The target is a phytocyanin domain-containing protein from Lithospermum erythrorhizon, possibly a single domain of it. The binder, a nanobody, meets it at a site made mostly of loops, together with a short stretch of strand.

Target sequence: MANSAAKFMCMFLILSMSSQSLATEYLVGGSSGWSSPSVLIPWLSGKVFHLATFNCRIIVFKYLPALHTVAIVDLNSYNSCHLNVIIDLYASLTGETRITLTKTGLLHITSNIGLDCLLGLKIAIDVQV

Starting nanobody sequence: QVQLAESGGGLVQAGGSLRLSCAASGRTIKGVSMGWFRQAPGKERDFVAGIENRDGSTYYADSVKGRFTITRDNYKNTLYLQMDSLKPEDTAVYYCKGFFFISGTGGSYWVWGQGTLVTVSS

Modelled complex:
């Protein structure tokens, strides 16, 4: 129920174009997008990720269409890049993936296309209350 | 091993309608992220319409909203694009695209069709 309410609140804020003070977007990699570790490692430095409740918190991945996916995986899959456990998979046709942060704790995020994970296209974030 | 084959293109007058088909072979398209793209002469390949793998929701480029409808028939293993109220600017080669999971590895890849030409005359 909390996860559904948070997703609904984020969808409502986006559709209504309500006050952006109630919404936070974490644009992964900034202007360089969902890309190499040379972009992602500095981007992640110093960032704090908060649970979406009544404040809409969305992590945004931008990439060229068909070049990457966004896969939430377990720790073993994340470390080994043998993606045996994929918790959630986003295969955007437009090259934009938006995920509402609905659970606290560690999220391990990579791309399940080709050698993406092995080449370091991955981040781990800790979602805090 | 997965192949996508588009059909249904042709010449049509402005205001007319066409229905494109994308027949998939080798794998089921049930639960597969799929969509249509188009490429006009001298232009880049642009997104037209898609179906999400997660919940089957559909979405459209602004230029085709209200005129085009994407649907999927899992029994025929075919993706469709119904194109109504066609305009000359809809003239392009239309491509089907699908995202396919590689069994046993957790990896995936995209597959393109070969394209079908749609020409809309004034």

Residues are numbered sequentially along each chain, not by an antibody scheme. The target's strand, D88 to Y90, leads into a loop running from A91 to T94, and the loops bearing A66 and N112 also contribute. All structures and outcomes are computed rather than measured, with each change judged by its modelled interface. Each step is compared with the working design, the best one up to that point.

## Step 1: Position 110

Substituting W to M at position 110, in CDR3, is predicted to impair binding. The tryptophan hydrogen-bonds to the backbone of target A66 and rests against A66, A91, S92 and L93, whereas the variant cannot be placed reliably. A flexible methionine probably cannot replace a broad ring that bridges two loops, so W110 stays.

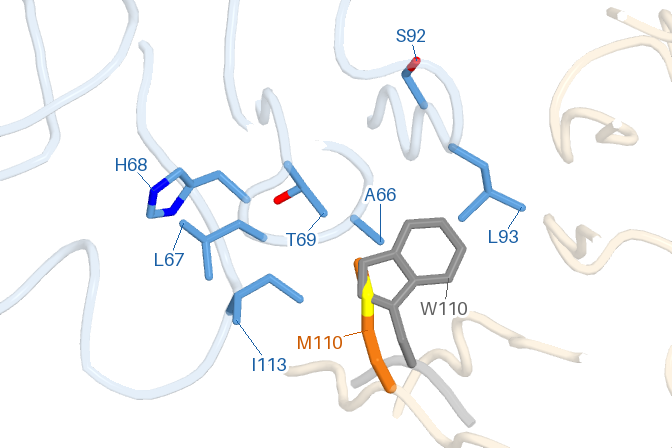
W to M at position 110 near target A66, S92 and L93, with the old side chain in gray, the new in orange and target residues in blue. The close-ups each come from a single predicted structure, whose polar contacts are dashed; the text follows the consensus of the predictions, so the two can differ.

## Step 2: Position 97

With K to I at position 97, in CDR3, predicted affinity rises. The lysine lay against target A66; the isoleucine meets L93 instead, and the binder's framework residue F37 gains contact with target P65. Removing a charge plausibly suits these nonpolar surroundings. I97 enters the working design.

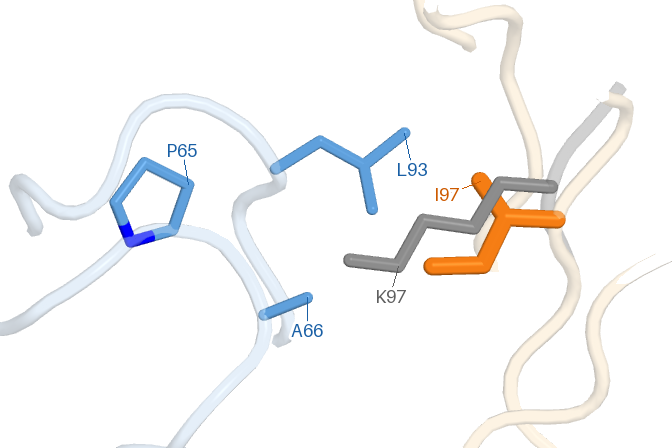
K to I at position 97, with target P65, A66 and L93.

## Step 3: Position 99

The CDR3 substitution F to N at position 99 is predicted to improve binding greatly. Phenylalanine touched target T69, L89, A91 and I113, while asparagine touches only A91. Lost contacts do not explain a gain, although the ring may have been crowding the interface. N99 is carried forward.

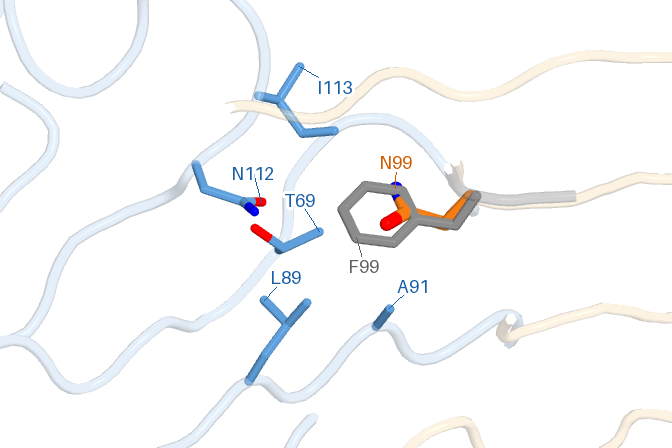
F to N at position 99, with target T69, L89, A91 and I113.

## Step 4: Position 54

When R to D is made at position 54, in CDR2, predicted affinity falls sharply. Arginine forms a salt bridge with target D88 and lies along L89 and Y90. Aspartate makes no lasting contact, and the binder's N53 loses its hydrogen bond to the target's A91 backbone. The likely cause is a short, negative side chain facing an acidic partner. R54 is retained.

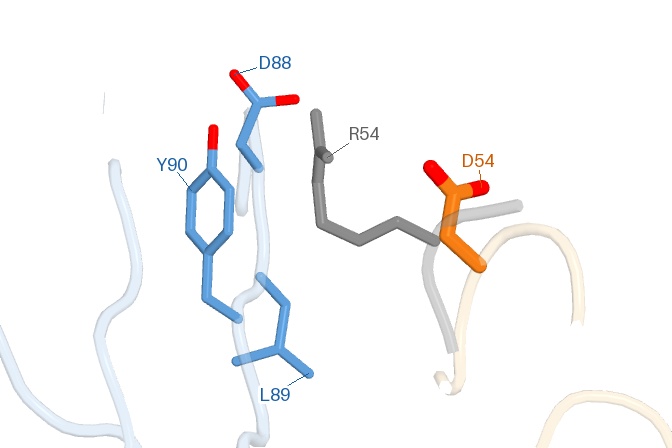
R to D at position 54, with target D88, L89 and Y90.

## Step 5: Positions 59, 99, 106 and 110

Y to T at position 59 in CDR2, with N to W at 99, G to S at 106 and W to I at 110 in CDR3, is predicted to be very harmful. No dependable complex emerges. The set removes the aromatic groups that cover target L93 and returns bulk to the position beside A91. Either could matter, but the blame cannot be divided, and all four are dropped.

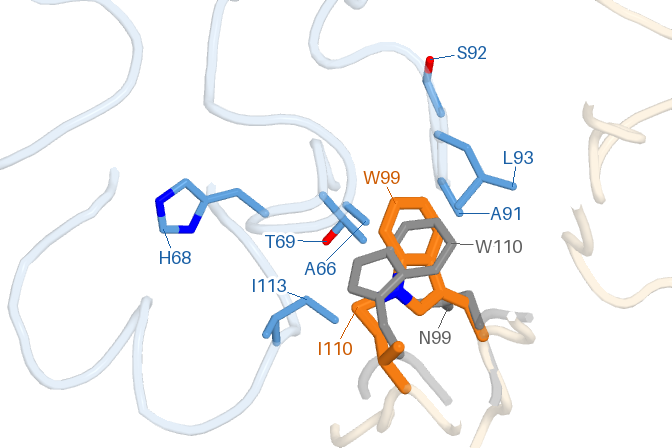
N to W at position 99 and W to I at 110, with target A66, T69, A91 and L93.

## Step 6: Position 59

Predicted affinity falls with Y to F at position 59. The ring still covers target L93 and T94, but the hydrogen bond to the L93 backbone disappears with the hydroxyl. The binder's W110 also trades contact with target I113 for S92. The hydroxyl appears to provide useful anchoring, and tyrosine remains.

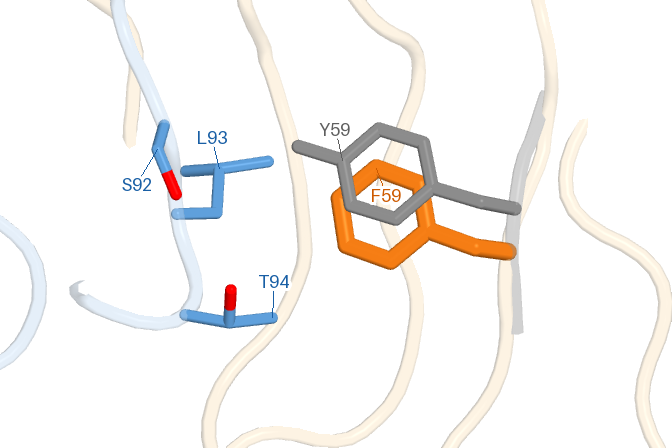
Y to F at position 59, with target S92, L93 and T94.

## Step 7: Positions 29, 106, 107 and 109

Together, I to G at position 29 in CDR1, and G to F at 106, G to N at 107 and Y to E at 109 in CDR3, are predicted to improve binding. F106 keeps the backbone hydrogen bond to target N112 and extends onto L83, N84 and I86, while N107 adds a hydrogen bond to the N112 backbone. Position 29 remains out of steady contact, and 109 only grazes target I113.

Elsewhere in the binder, V32 gains contact with target L89 and A91, and W110 with L67. N53 loses its hydrogen bonds to the target backbone, and R54 leaves L89. A broader interface may explain the gain, though no single substitution can be credited. All four join the working design.

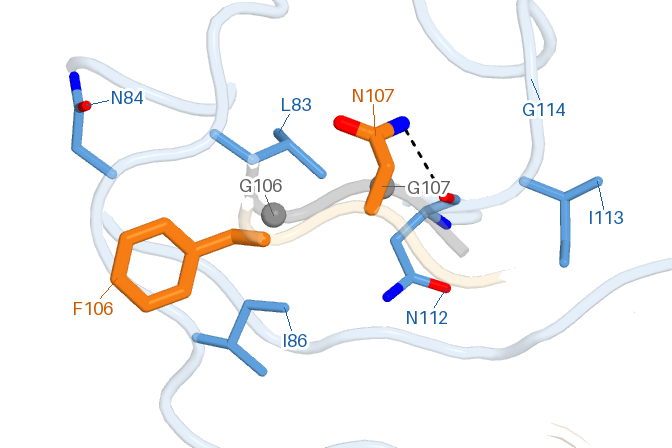
G to F at position 106 and G to N at 107, with target L83, N84, I86 and N112.

## Step 8: Position 108

S to W at position 108, in CDR3, is predicted to impair binding severely. Serine holds target N112 through two kinds of hydrogen bond, one of them between backbones. Tryptophan touches L89 and N112 but makes neither bond, and the binder's F101 and F106 lose contacts too. The ring probably pushes the loop out of place, and it is not kept.

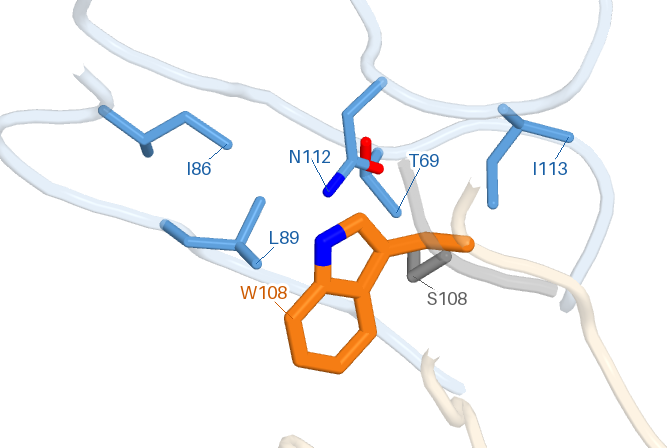
S to W at position 108, with target L89, N112 and I113.

## Step 9: Positions 50, 51, 52 and 108

Predicted affinity drops steeply when G to L at position 50, I to V at 51 and E to K at 52, all in CDR2, accompany S to T at 108. The original CDR2 residues only skim target A91 to L93, and the variant has no trustworthy placement. Crowding near L93 or N112 is possible, but threonine's own effect is unresolved. The set is discarded.

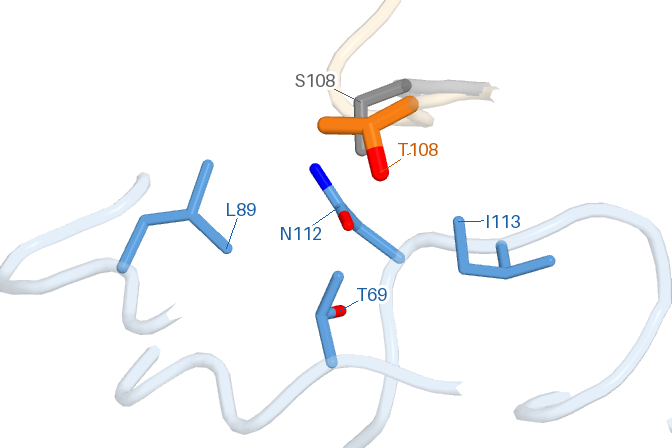
S to T at position 108, laid onto the earlier design's pose, with target T69, L89, N112 and I113.

## Step 10: Position 106

F to V at position 106 is predicted to be harmless. Valine reaches the same target residues, L83, N84 and I86, and preserves the backbone bond to N112, so an aromatic ring seems unnecessary. With nothing gained, F106 stays.

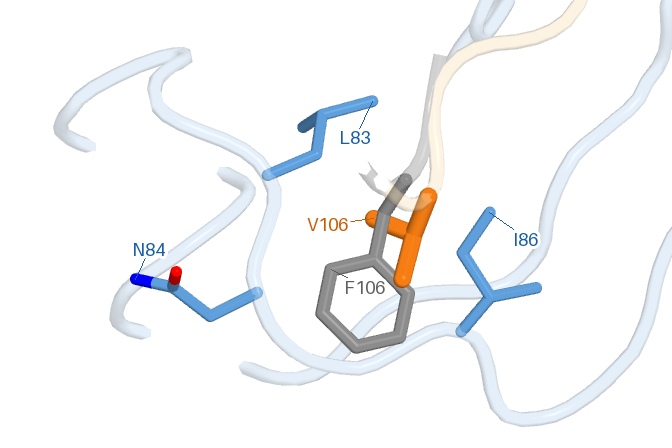
F to V at position 106, with target L83, N84 and I86.

## Step 11: Position 108

For S to H at position 108, predicted affinity falls markedly. Histidine touches target L89 and keeps the backbone pairing with N112, but loses serine's other bond to it. The binder's V32, S33 and R54 also shed contacts, although R54 gains a hydrogen bond to the target's L89 backbone. Backbone pairing alone is apparently insufficient, and serine is retained.

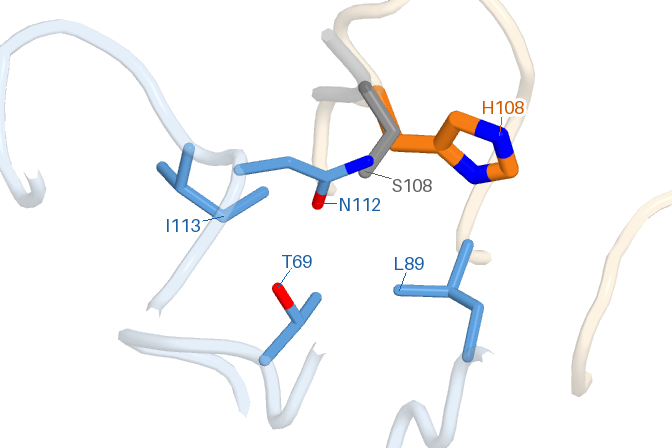
S to H at position 108, with target L89, N112 and I113.

## Step 12: Position 107

Making N to S at position 107 leaves predicted affinity essentially unchanged. Serine only brushes target N112 and lacks asparagine's hydrogen bond to its backbone, which suggests that this bond contributes little. The working design keeps N107.

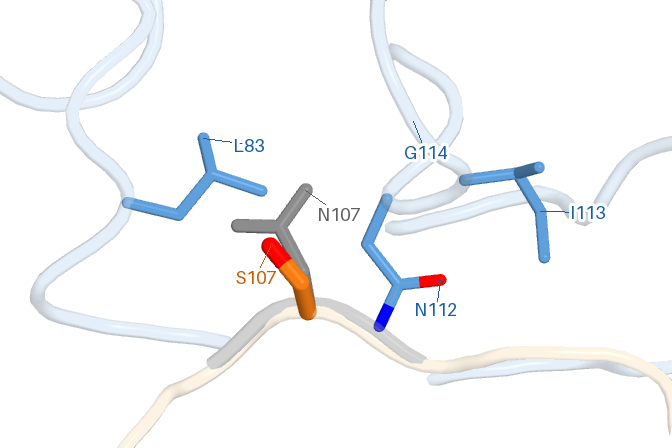
N to S at position 107, with target L83 and N112.

## Step 13: Positions 52, 97, 106 and 107

The combination of E to D at position 52, I to V at 97, F to Y at 106 and N to D at 107 is predicted to be neutral. V97 still meets target L93, and Y106 reproduces the contacts of phenylalanine. D52 loses a marginal contact, and D107 gives up the bond to target N112. The main packing survives, which may explain the tolerance, but none of these substitutions is adopted.

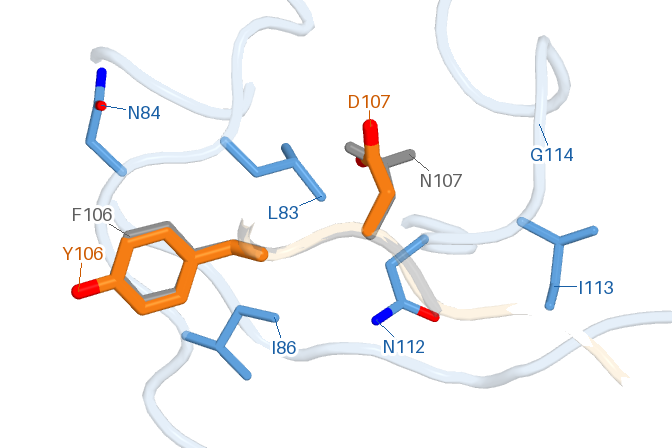
F to Y at position 106 and N to D at 107, with target L83, N84, I86 and N112.

## Step 14: Positions 52, 99, 106 and 107

Predicted affinity holds steady with E to N at position 52, N to L at 99, F to G at 106 and N to F at 107. N52 makes no lasting contact, and L99 touches target T69 rather than A91. G106 retains only the backbone bond to target N112, but F107 takes over contact with L83, perhaps compensating. The binder's V32 and W110 lose contact with target A91 and S92, respectively. The working design is unchanged.

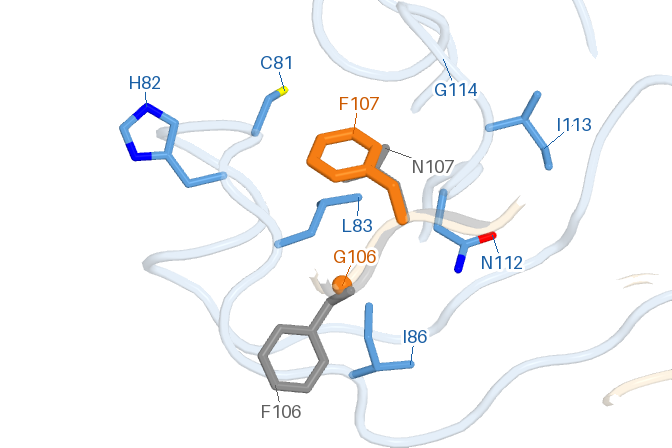
F to G at position 106 and N to F at 107, with target L83, I86 and N112.

## Step 15: Position 50

G to V at position 50 is predicted to be harmful. Valine presses on target L93, which glycine scarcely reached, but the binder's Y59 loses both its hydrogen bond and its packing with that residue. The added side chain seems to displace a more useful one, so glycine stays.

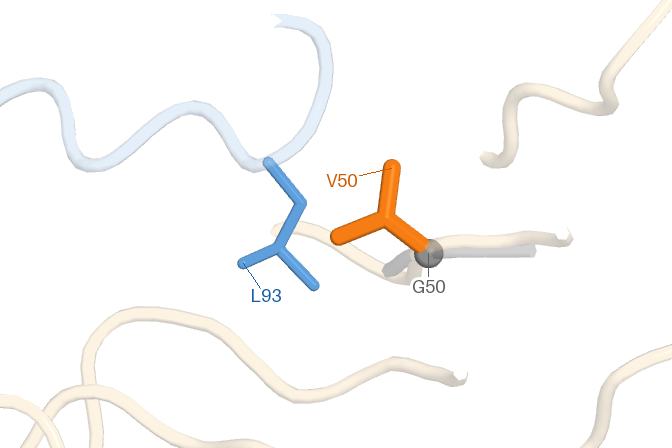
G to V at position 50, with target L93.

## Step 16: Positions 32, 33, 99 and 108

V to T at position 32 and S to L at 33, in CDR1, combined with N to Y at 99 and S to R at 108, are predicted to impair binding greatly. V32 had rested on target L89 and A91, and S33 had hydrogen-bonded to the A91 backbone. The variant finds no reliable arrangement, possibly because of added bulk around A91 and N112, though individual effects are inseparable. None is carried forward.

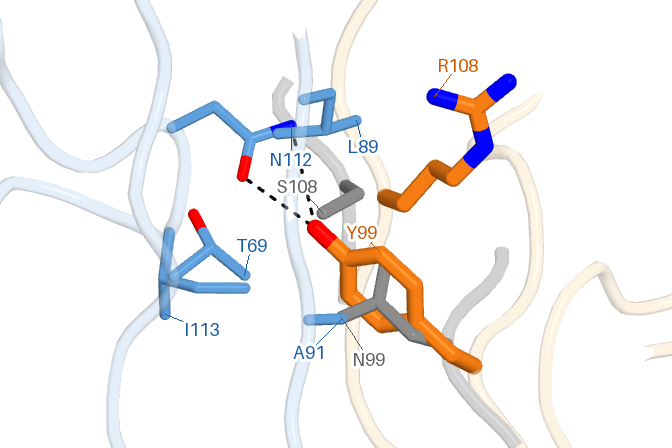
N to Y at position 99 and S to R at 108, with target T69, L89, A91 and N112.

## Step 17: Position 108

With S to K at position 108, predicted affinity falls sharply, and the complex cannot be modelled with confidence. Like tryptophan and histidine, lysine is probably too large to sit where serine bonds to target N112. S108 remains.

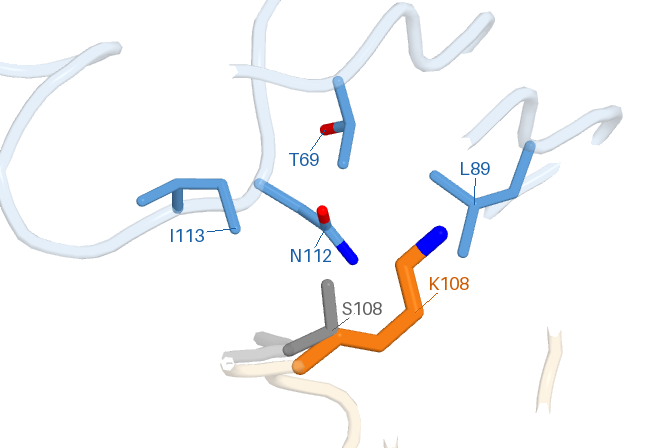
S to K at position 108, laid onto the earlier design's pose, with target T69, L89, N112 and I113.

## The resulting design

The best design is the one reached in step 7, carrying G29, I97, N99, F106, N107 and E109. It is predicted to bind far better than the starting nanobody, and its interface is modelled with confidence.

Final nanobody sequence: QVQLAESGGGLVQAGGSLRLSCAASGRTGKGVSMGWFRQAPGKERDFVAGIENRDGSTYYADSVKGRFTITRDNYKNTLYLQMDSLKPEDTAVYYCIGNFFISGTFNSEWVWGQGTLVTVSS

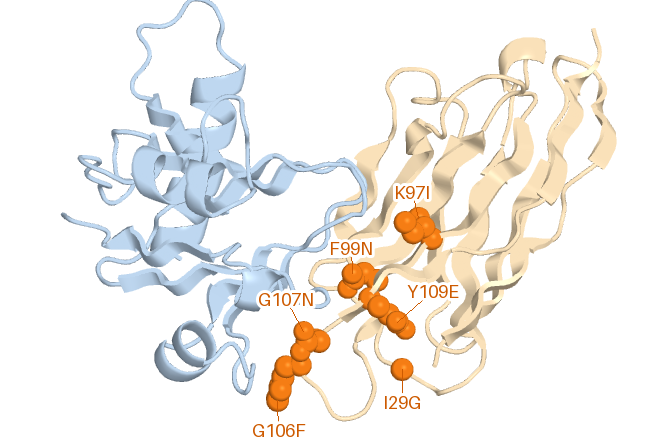
The whole final complex, with the target in pale blue, the binder in pale orange and side chains that differ from the start as orange spheres.

## What the target asks of a binder

The predictions favor a largely nonpolar enclosure around target L93, formed by the binder's F37, F47, Y59, W110 and an aliphatic residue at 97. Tryptophan is preferred at 110, tyrosine with its hydroxyl at 59, and glycine at 50, where it appears to leave room for Y59. Polar anchors complete the interface: R54 pairs with target D88, S108 bonds to N112, and S33 bonds to the A91 backbone, although S33 is never varied alone.

Position 99 does well with asparagine and accepts leucine in one combination. Positions 106 and 107 are permissive, with every tolerated variant keeping a nonpolar contact to target L83. The predictions argue against an aromatic ring at 99, a large side chain at 108, added bulk at 50, lysine at 97 and a negative charge at 54.